Scientist: The target is a YfcL family protein from Gammaproteobacteria, and the binder is a nanobody.

Target sequence: MIKNLHTIADVYQHLDNLFDQDIDSDTLFASGYLRGLFSSAVSQFADEKQEISTAMIQEVSDKLTKAKTELSPQDNAIVQNFWLALQHGMLN

Starting nanobody: QVQLVESGGGLVQAGGSLRLSCAASGFTSRRLAMGWYRQAPGKQRELVAAIRNDGSTYYGDSVKGRFTISRGNAKNTVYLQMNSLSVEDTAVYYCARSLLIERGGVIFALYPYWGQGTQVTVSS

This is the structural model for those sequences.
């Protein structure tokens, strides 16, 4: 099965599906945190059918870098690893 | 789509009471708490009270003992009973749905959905 996160809506659906599963607390935290950063990064697009662009990916990455001051080093690594995994789904 | 509608704000004299209501519609998840935040002029928005689907509650230190959050008979309605109000309680009060997670002693309100807010003004 090919996992395709091609649009803003695809990303939201993926994160919302994870949110409702029985997942561990690290994954739950990372997904919730990333959903917030992603929503902020794409807030100017009213249509969720908009395709994911490299610019959107960079915006989320920039926001995550700025967030280092509010997260412990361990939590920052957890969120960063989750973000890398999510990006892989966007490219495949 | 989540929609949150606050009501019950207004002007009240210090020492008085006020009850806020919030009706939520749209997406509901067992993980999201419903709650109230407030933002006073010149201050950051702060979590006031929240109630999870299992009925467990959280209160900010400045309101504990004076404010009570409760759920209505319809699961998507919550109330904030505010007693012993003082001028320091003057703020815009926002209903919200969010994931409340404690990490390293900090309560994170993640994945928030916000209402438009309702003004509460406490006069001396």
């Amino acid at each position: 099965m090919i996992k395709n996160l091609h649009t803003i809506a695809d990303v939201y659906q993926h994160l919302d599906n994870l949110f409702d599963q029985d997942i561990d607390s690290d994954t739950l935290f990372a997904s919730g945190y990333l959903r917030g950063l992603f929503s902020s990064a794409v807030s100017q697009f009213a249509d969720e059918k908009q395709e994911i662009s490299t610019a959107m990916i960079q915006e989320v990455s920039d926001k995550l870098t700025k967030a280092k001051t509010e997260l412990s080093p361990q939590d920052n690594a957890i969120v960063q690893n989750f973000w890398l995994a999510l990006q892989h789904g966007m490219l495949n | 789509q989540v929609q949150l509608v606050e009501s019950g704000g207004g002007l009240v004299q210090a020492g008085g009471s006020l009850r806020l209501s919030c009706a939520a519609s749209g997406f509901t998840s067992r993980r999201l708490a419903m709650g109230w935040y407030r933002q006073a002029p010149g201050k950051q928005r702060e979590l006031v009270a929240a109630i999870r689907n299992d009925g467990s509650t959280y209160y900010g230190d400045s309101v504990k003992g004076r404010f009570t959050i409760s759920r209505g008979n319809a699961k998507n309605t919550v109330y904030l009973q505010m007693n012993s109000l003082s001028v320091e309680d003057t703020a815009v009060y926002y209903c919200a749905r969010s994931l409340l997670i404690e990490r390293g002693g900090v309560i994170f309100a993640l994945y928030p959905y916000w209402g438009q807010g309702t003004q509460v003004t406490v006069s001396s």

Where do they meet?

Colleague: At a mostly helical site, where the target's hydrophobic Phe19, Leu28 and Phe29 lie among charged Asp16, Asp26, Arg35 and Asp75. The nanobody uses CDR1 and CDR3, numbered sequentially rather than by an antibody scheme. All structures and binding outcomes here are predictions, untested by experiment.

Scientist: The first round is Gly104Ala in CDR3, where glycine makes no steady target contact. What happens?

Colleague: The modelled interaction gets stronger, so this becomes the parent, the design that later replacements build on. Alanine only grazes target Ser72, which hardly explains the gain; it may stiffen the loop.

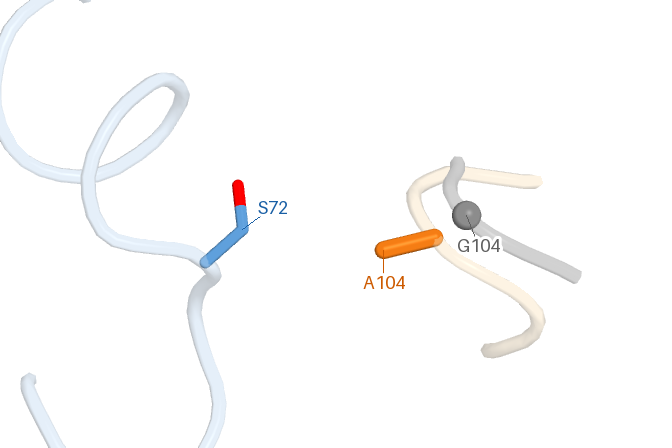
Gly104Ala near target Ser72, with the old residue gray, the new orange and target residues blue. The close-ups each come from a single predicted structure, whose polar contacts are dashed; the text counts only contacts that most of the models share.

Scientist: And Leu99Pro? That CDR3 leucine rests against target Phe19 and Leu28.

Colleague: It is predicted to bind far worse, with no reliable pose. Proline probably distorts the backbone while removing leucine's packing.

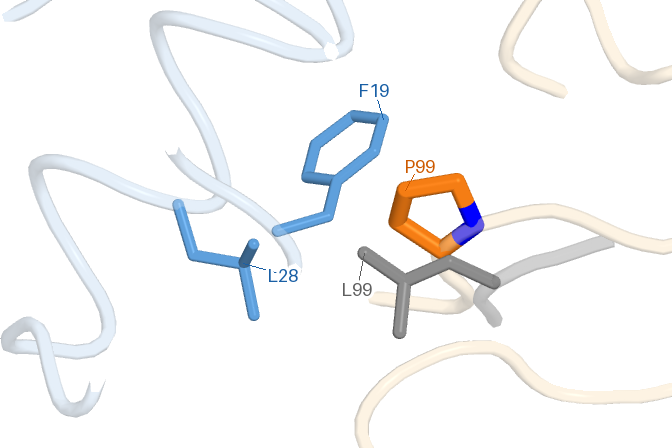
Leu99Pro beside target Phe19 and Leu28.

Scientist: In CDR3, Tyr111 hydrogen-bonds to target Ser31 and the Leu15 backbone, and touches Phe19, Gly32 and Arg35. What about Tyr111Ile?

Colleague: That is a poorer predicted binder. Isoleucine keeps most of the packing but neither hydrogen bond, which may explain it. Elsewhere, binder Leu32 and Phe108 lose target Phe19 and Tyr33 respectively, while binder Phe27 gains target Asp16.

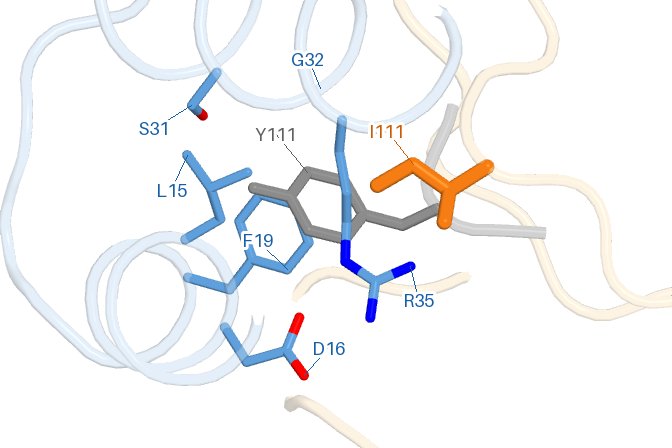
Tyr111Ile among target Leu15, Phe19, Ser31 and Arg35.

Scientist: Ser29Ile with Leu99Tyr? CDR1's Ser29 touches target Phe19, and Leu99 touches both Phe19 and Leu28.

Colleague: The pair is about level by the score, so the parent stays. Tyrosine keeps leucine's partners, Ile29 has no steady contact, and binder Ile101 loses target Leu28. Position 99 seems to accommodate a ring, though opposing effects could cancel.

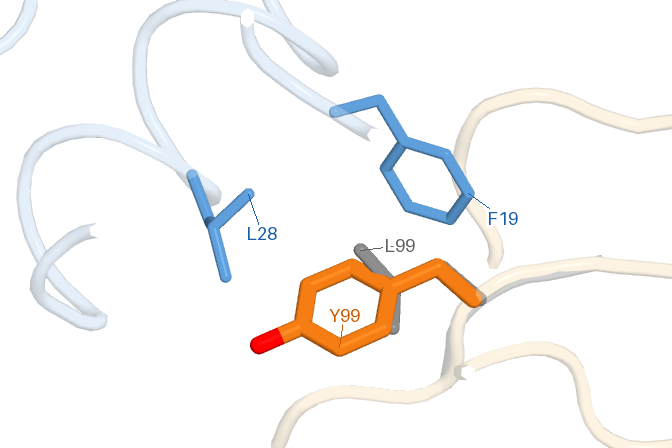
Leu99Tyr beside target Phe19 and Leu28.

Scientist: What of Leu110Trp plus Tyr111Ile? CDR3's Leu110 lies against target Phe29 and Gly32, and Tyr111 bonds to Leu15 and Ser31.

Colleague: The modelled interaction gets much weaker, and no dependable pose emerges. Tyr111Ile alone costs less, so tryptophan probably adds crowding against the helix.

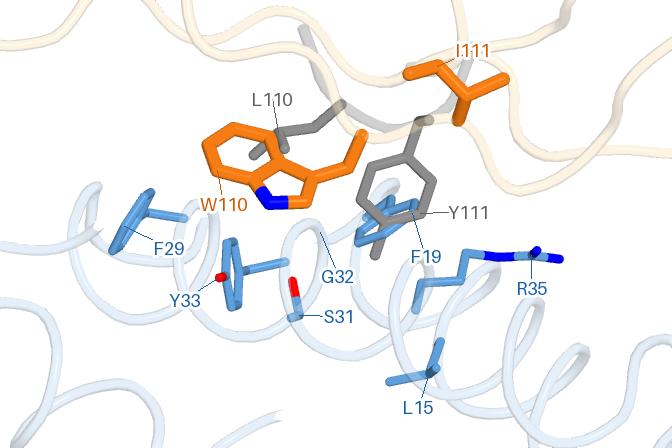
Leu110Trp and Tyr111Ile near target Phe19, Phe29, Gly32 and Arg35.

Scientist: Suppose Tyr111Glu replaces that ring against target Phe19 and Arg35?

Colleague: It is far inferior by the score, and the nanobody cannot be placed confidently. Glutamate might suit target Arg35, but repulsion from nearby Asp16 and lost packing may outweigh that.

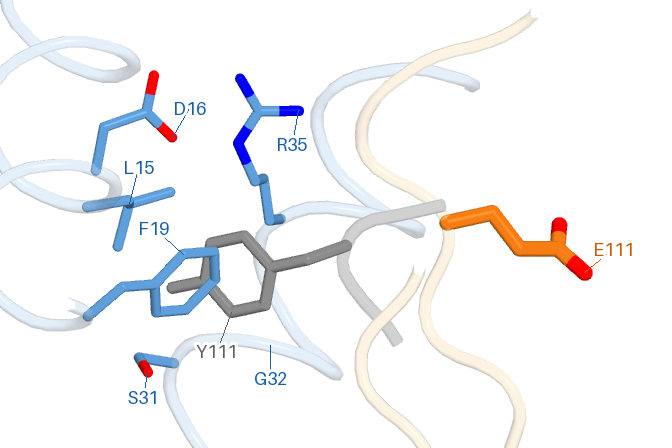
Tyr111Glu with target Asp16, Phe19 and Arg35.

Scientist: Next is Arg103His with Tyr111Leu. CDR3's Arg103 forms salt bridges with target Asp26 and Asp75 and touches Phe29; Tyr111 has its Leu15 and Ser31 bonds.

Colleague: This is a much poorer predicted binder, without a trustworthy pose. Shorter, mostly neutral histidine probably sacrifices the bridges, and leucine's side chain cannot hydrogen-bond, but their effects cannot be separated.

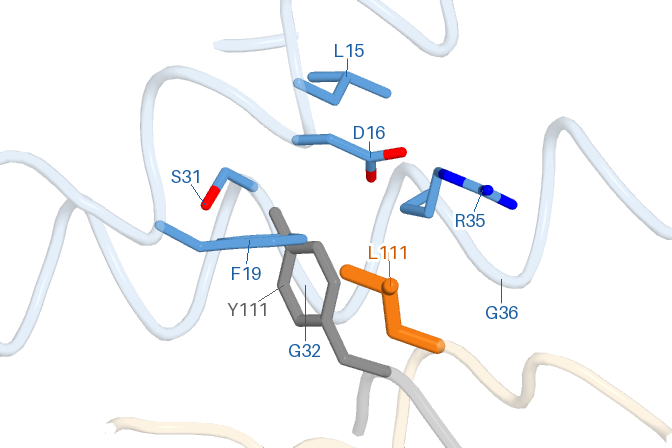
Tyr111Leu amid target Leu15, Phe19, Ser31 and Arg35.

Scientist: How about Tyr111Arg, at the same spot against target Leu15, Phe19, Ser31, Gly32 and Arg35?

Colleague: It is predicted to bind better and joins Ala104 in the parent. Arginine keeps the Leu15 backbone bond and most packing, and adds a salt bridge to target Asp16. That bridge seems to outweigh the like charge of nearby Arg35.

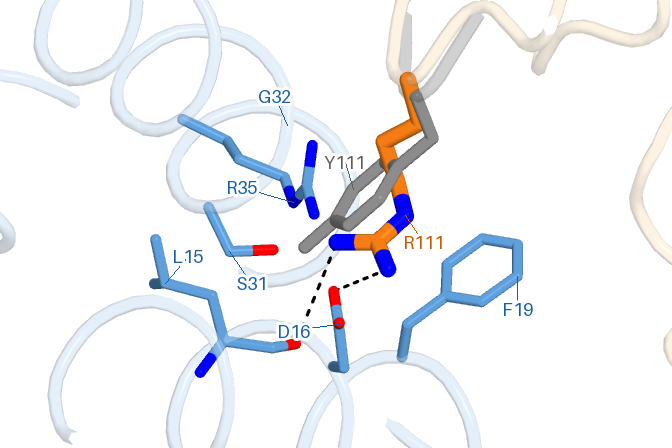
Tyr111Arg with target Leu15, Asp16, Phe19 and Arg35.

Scientist: CDR3's Ile101 sits against target Leu28 and Phe29. What does Ile101Tyr do?

Colleague: The modelled interaction weakens sharply, leaving no credible pose. This hydrophobic spot may lack room for a long ring with a polar tip.

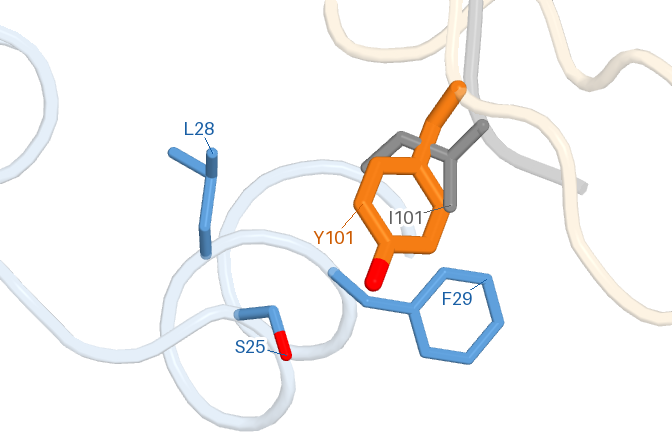
Ile101Tyr near target Ser25, Leu28 and Phe29.

Scientist: And Leu110Thr, where leucine now touches target Phe29, Gly32 and Tyr33?

Colleague: Predicted binding is far worse, and the placement is uncertain. Threonine is probably too small and polar to cover that patch.

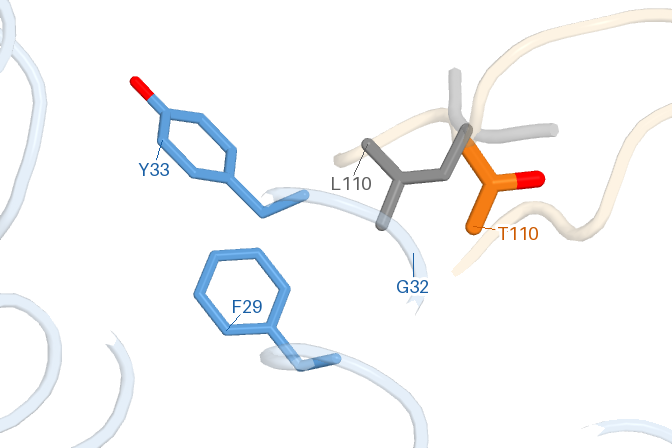
Leu110Thr laid onto the parent's pose, by target Phe29, Gly32 and Tyr33.

Scientist: Arg111 bridges to target Asp16 and bonds to the Leu15 backbone. What follows from Arg111His?

Colleague: The variant is inferior by the score. Histidine hydrogen-bonds to target Asp16 and Arg35 and keeps the packing, but apparently that cannot replace the salt bridge and backbone bond.

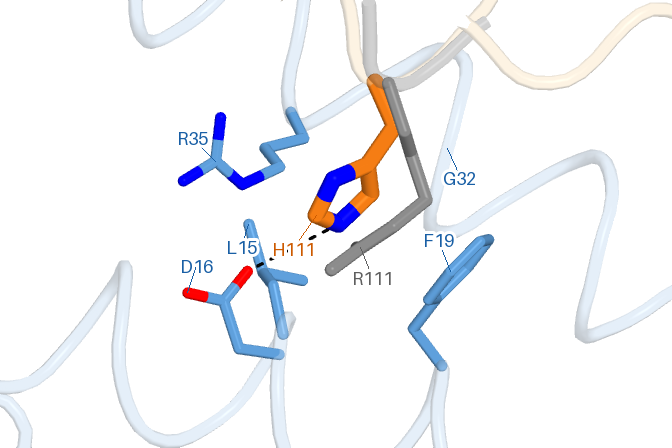
Arg111His beside target Leu15, Asp16 and Arg35.

Scientist: What about Arg31Lys with Val106Arg? CDR1's Arg31 touches target Phe19 and Leu28 and bonds to the Gln21 backbone; CDR3's Val106 has no steady partner.

Colleague: Together they make a better predicted binder, and both enter the parent. Lysine leaves Leu28, still touches Phe19, and hydrogen-bonds to the backbones of Phe19 and Gln21. Arg106 rests against target Glu70. Either the added bond or a positive residue near that acid could be responsible.

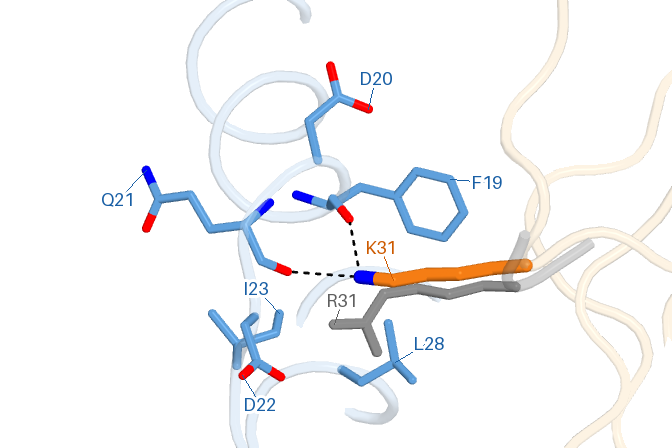
Arg31Lys near target Phe19, Gln21 and Leu28.

Scientist: Then Arg52Tyr with Leu110Asp? CDR2's Arg52 has no steady contact, while Leu110 covers target Phe29, Gly32 and Tyr33.

Colleague: The pair is predicted to bind much worse and finds no convincing pose. Burying a charge on that hydrophobic patch is the likelier cause, though Arg52Tyr may contribute.

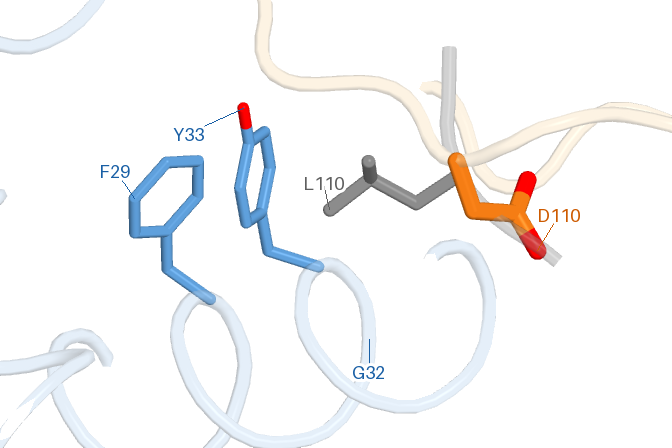
Leu110Asp laid onto the parent's pose, by target Phe29, Gly32 and Tyr33.

Scientist: This round combines Arg106Val and Arg111Tyr. Arg106 touches target Glu70, and Arg111 bridges to Asp16.

Colleague: The modelled interaction gets weaker. Valine makes no steady contact, and tyrosine recovers its bonds to target Leu15 and Ser31. Losing the Asp16 bridge plausibly matters, given the earlier Tyr111Arg result; position 106's share is unclear.

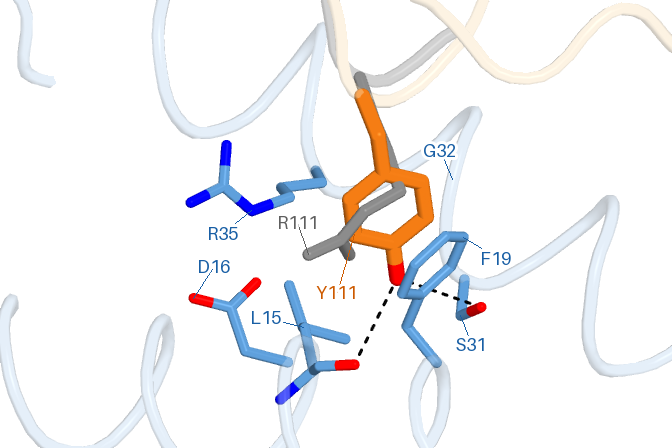
Arg111Tyr with target Leu15, Asp16 and Ser31.

Scientist: And Arg111Asn? Besides its bridge, the arginine leans on target Phe19 and Arg35.

Colleague: It is a poorer predicted binder. Asparagine only brushes target Phe19, Gly32 and Arg35, although binder Lys31 gains target Leu28. It probably lacks the necessary reach and charge.

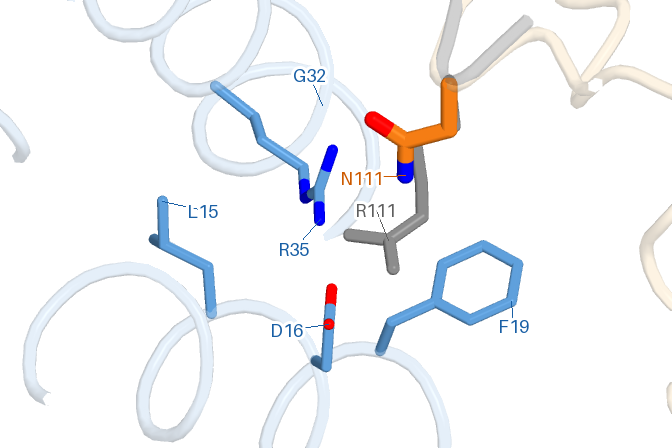
Arg111Asn among target Asp16, Phe19, Gly32 and Arg35.

Scientist: What if Arg111Phe takes that place by target Asp16, Phe19 and Arg35?

Colleague: By the score, it is far inferior. The ring touches Phe19, Gly32 and Arg35 but cannot form the bridge. Binder Ser29, Leu32 and Leu99 all lose target Phe19, suggesting a wider shift. Binder Phe27 meets Asp16 and binder Tyr113 bonds to Arg35, apparently without compensating.

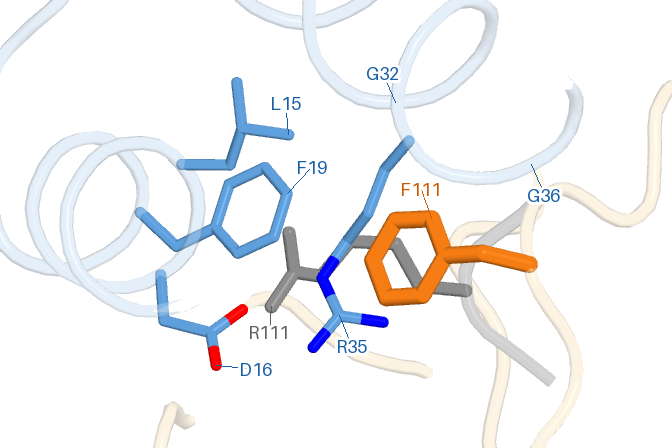
Arg111Phe near target Asp16, Phe19, Gly32 and Arg35.

Scientist: Binder Lys31 touches target Phe19 and bonds to its backbone and Gln21's. How does Lys31Phe fare?

Colleague: It is predicted to bind far worse. Phenylalanine touches only target Leu28, and binder Ser29 loses Phe19, though Arg111 adds packing against target Asp16 and Gly32. The missing backbone bonds are the likely cost.

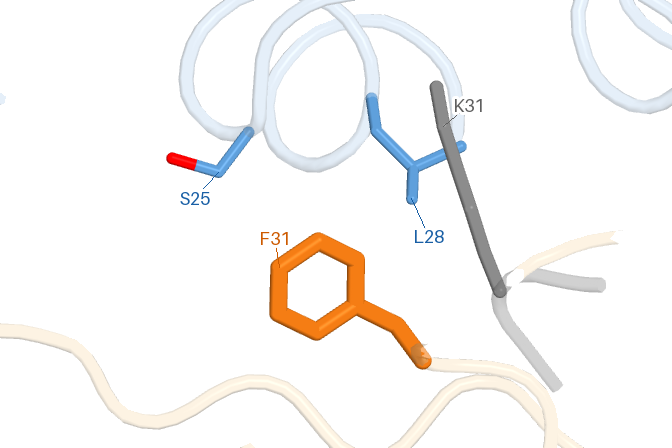
Lys31Phe near target Ser25 and Leu28, with the parent laid onto the new pose.

Scientist: Which design is best overall?

Colleague: The one carrying Arg31Lys, Gly104Ala, Val106Arg and Tyr111Arg. It is a far better predicted binder than the start, with a moderately confident interface.

Its sequence: QVQLVESGGGLVQAGGSLRLSCAASGFTSRKLAMGWYRQAPGKQRELVAAIRNDGSTYYGDSVKGRFTISRGNAKNTVYLQMNSLSVEDTAVYYCARSLLIERAGRIFALRPYWGQGTQVTVSS

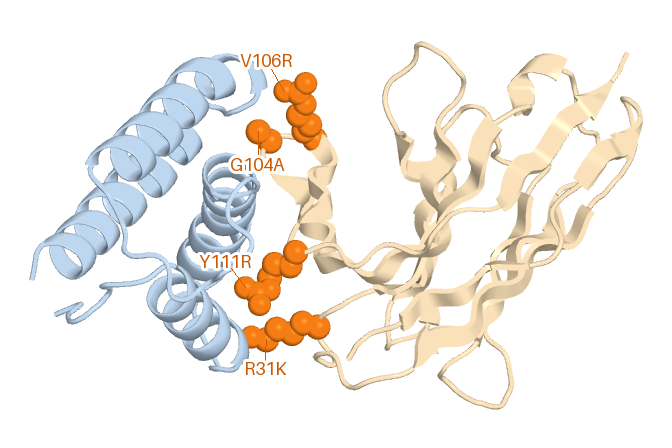
The final complex, target pale blue and binder pale orange, with side chains changed from the start as orange spheres.

Scientist: So what does this target want from a binder?

Colleague: The predictions favor a hydrophobic core with positive residues around it. Binder Leu99, Ile101, Phe108 and Leu110 cover target Phe19, Leu28, Phe29 and Tyr33, with Ser29 and Leu32 of CDR1 also against Phe19. Arg103 pairs with target Asp26 and Asp75, Arg111 pairs with Asp16, and binder position 31 suits a long hydrogen-bond donor that reaches the target backbone. Alanine is favored over glycine at 104, while Lys31 and Arg106 are supported as an improvement only together.

They disfavor proline at 99, tyrosine at 101, phenylalanine at 31, polar or probably oversized residues at 110, and neutral or acidic replacements for Arg111.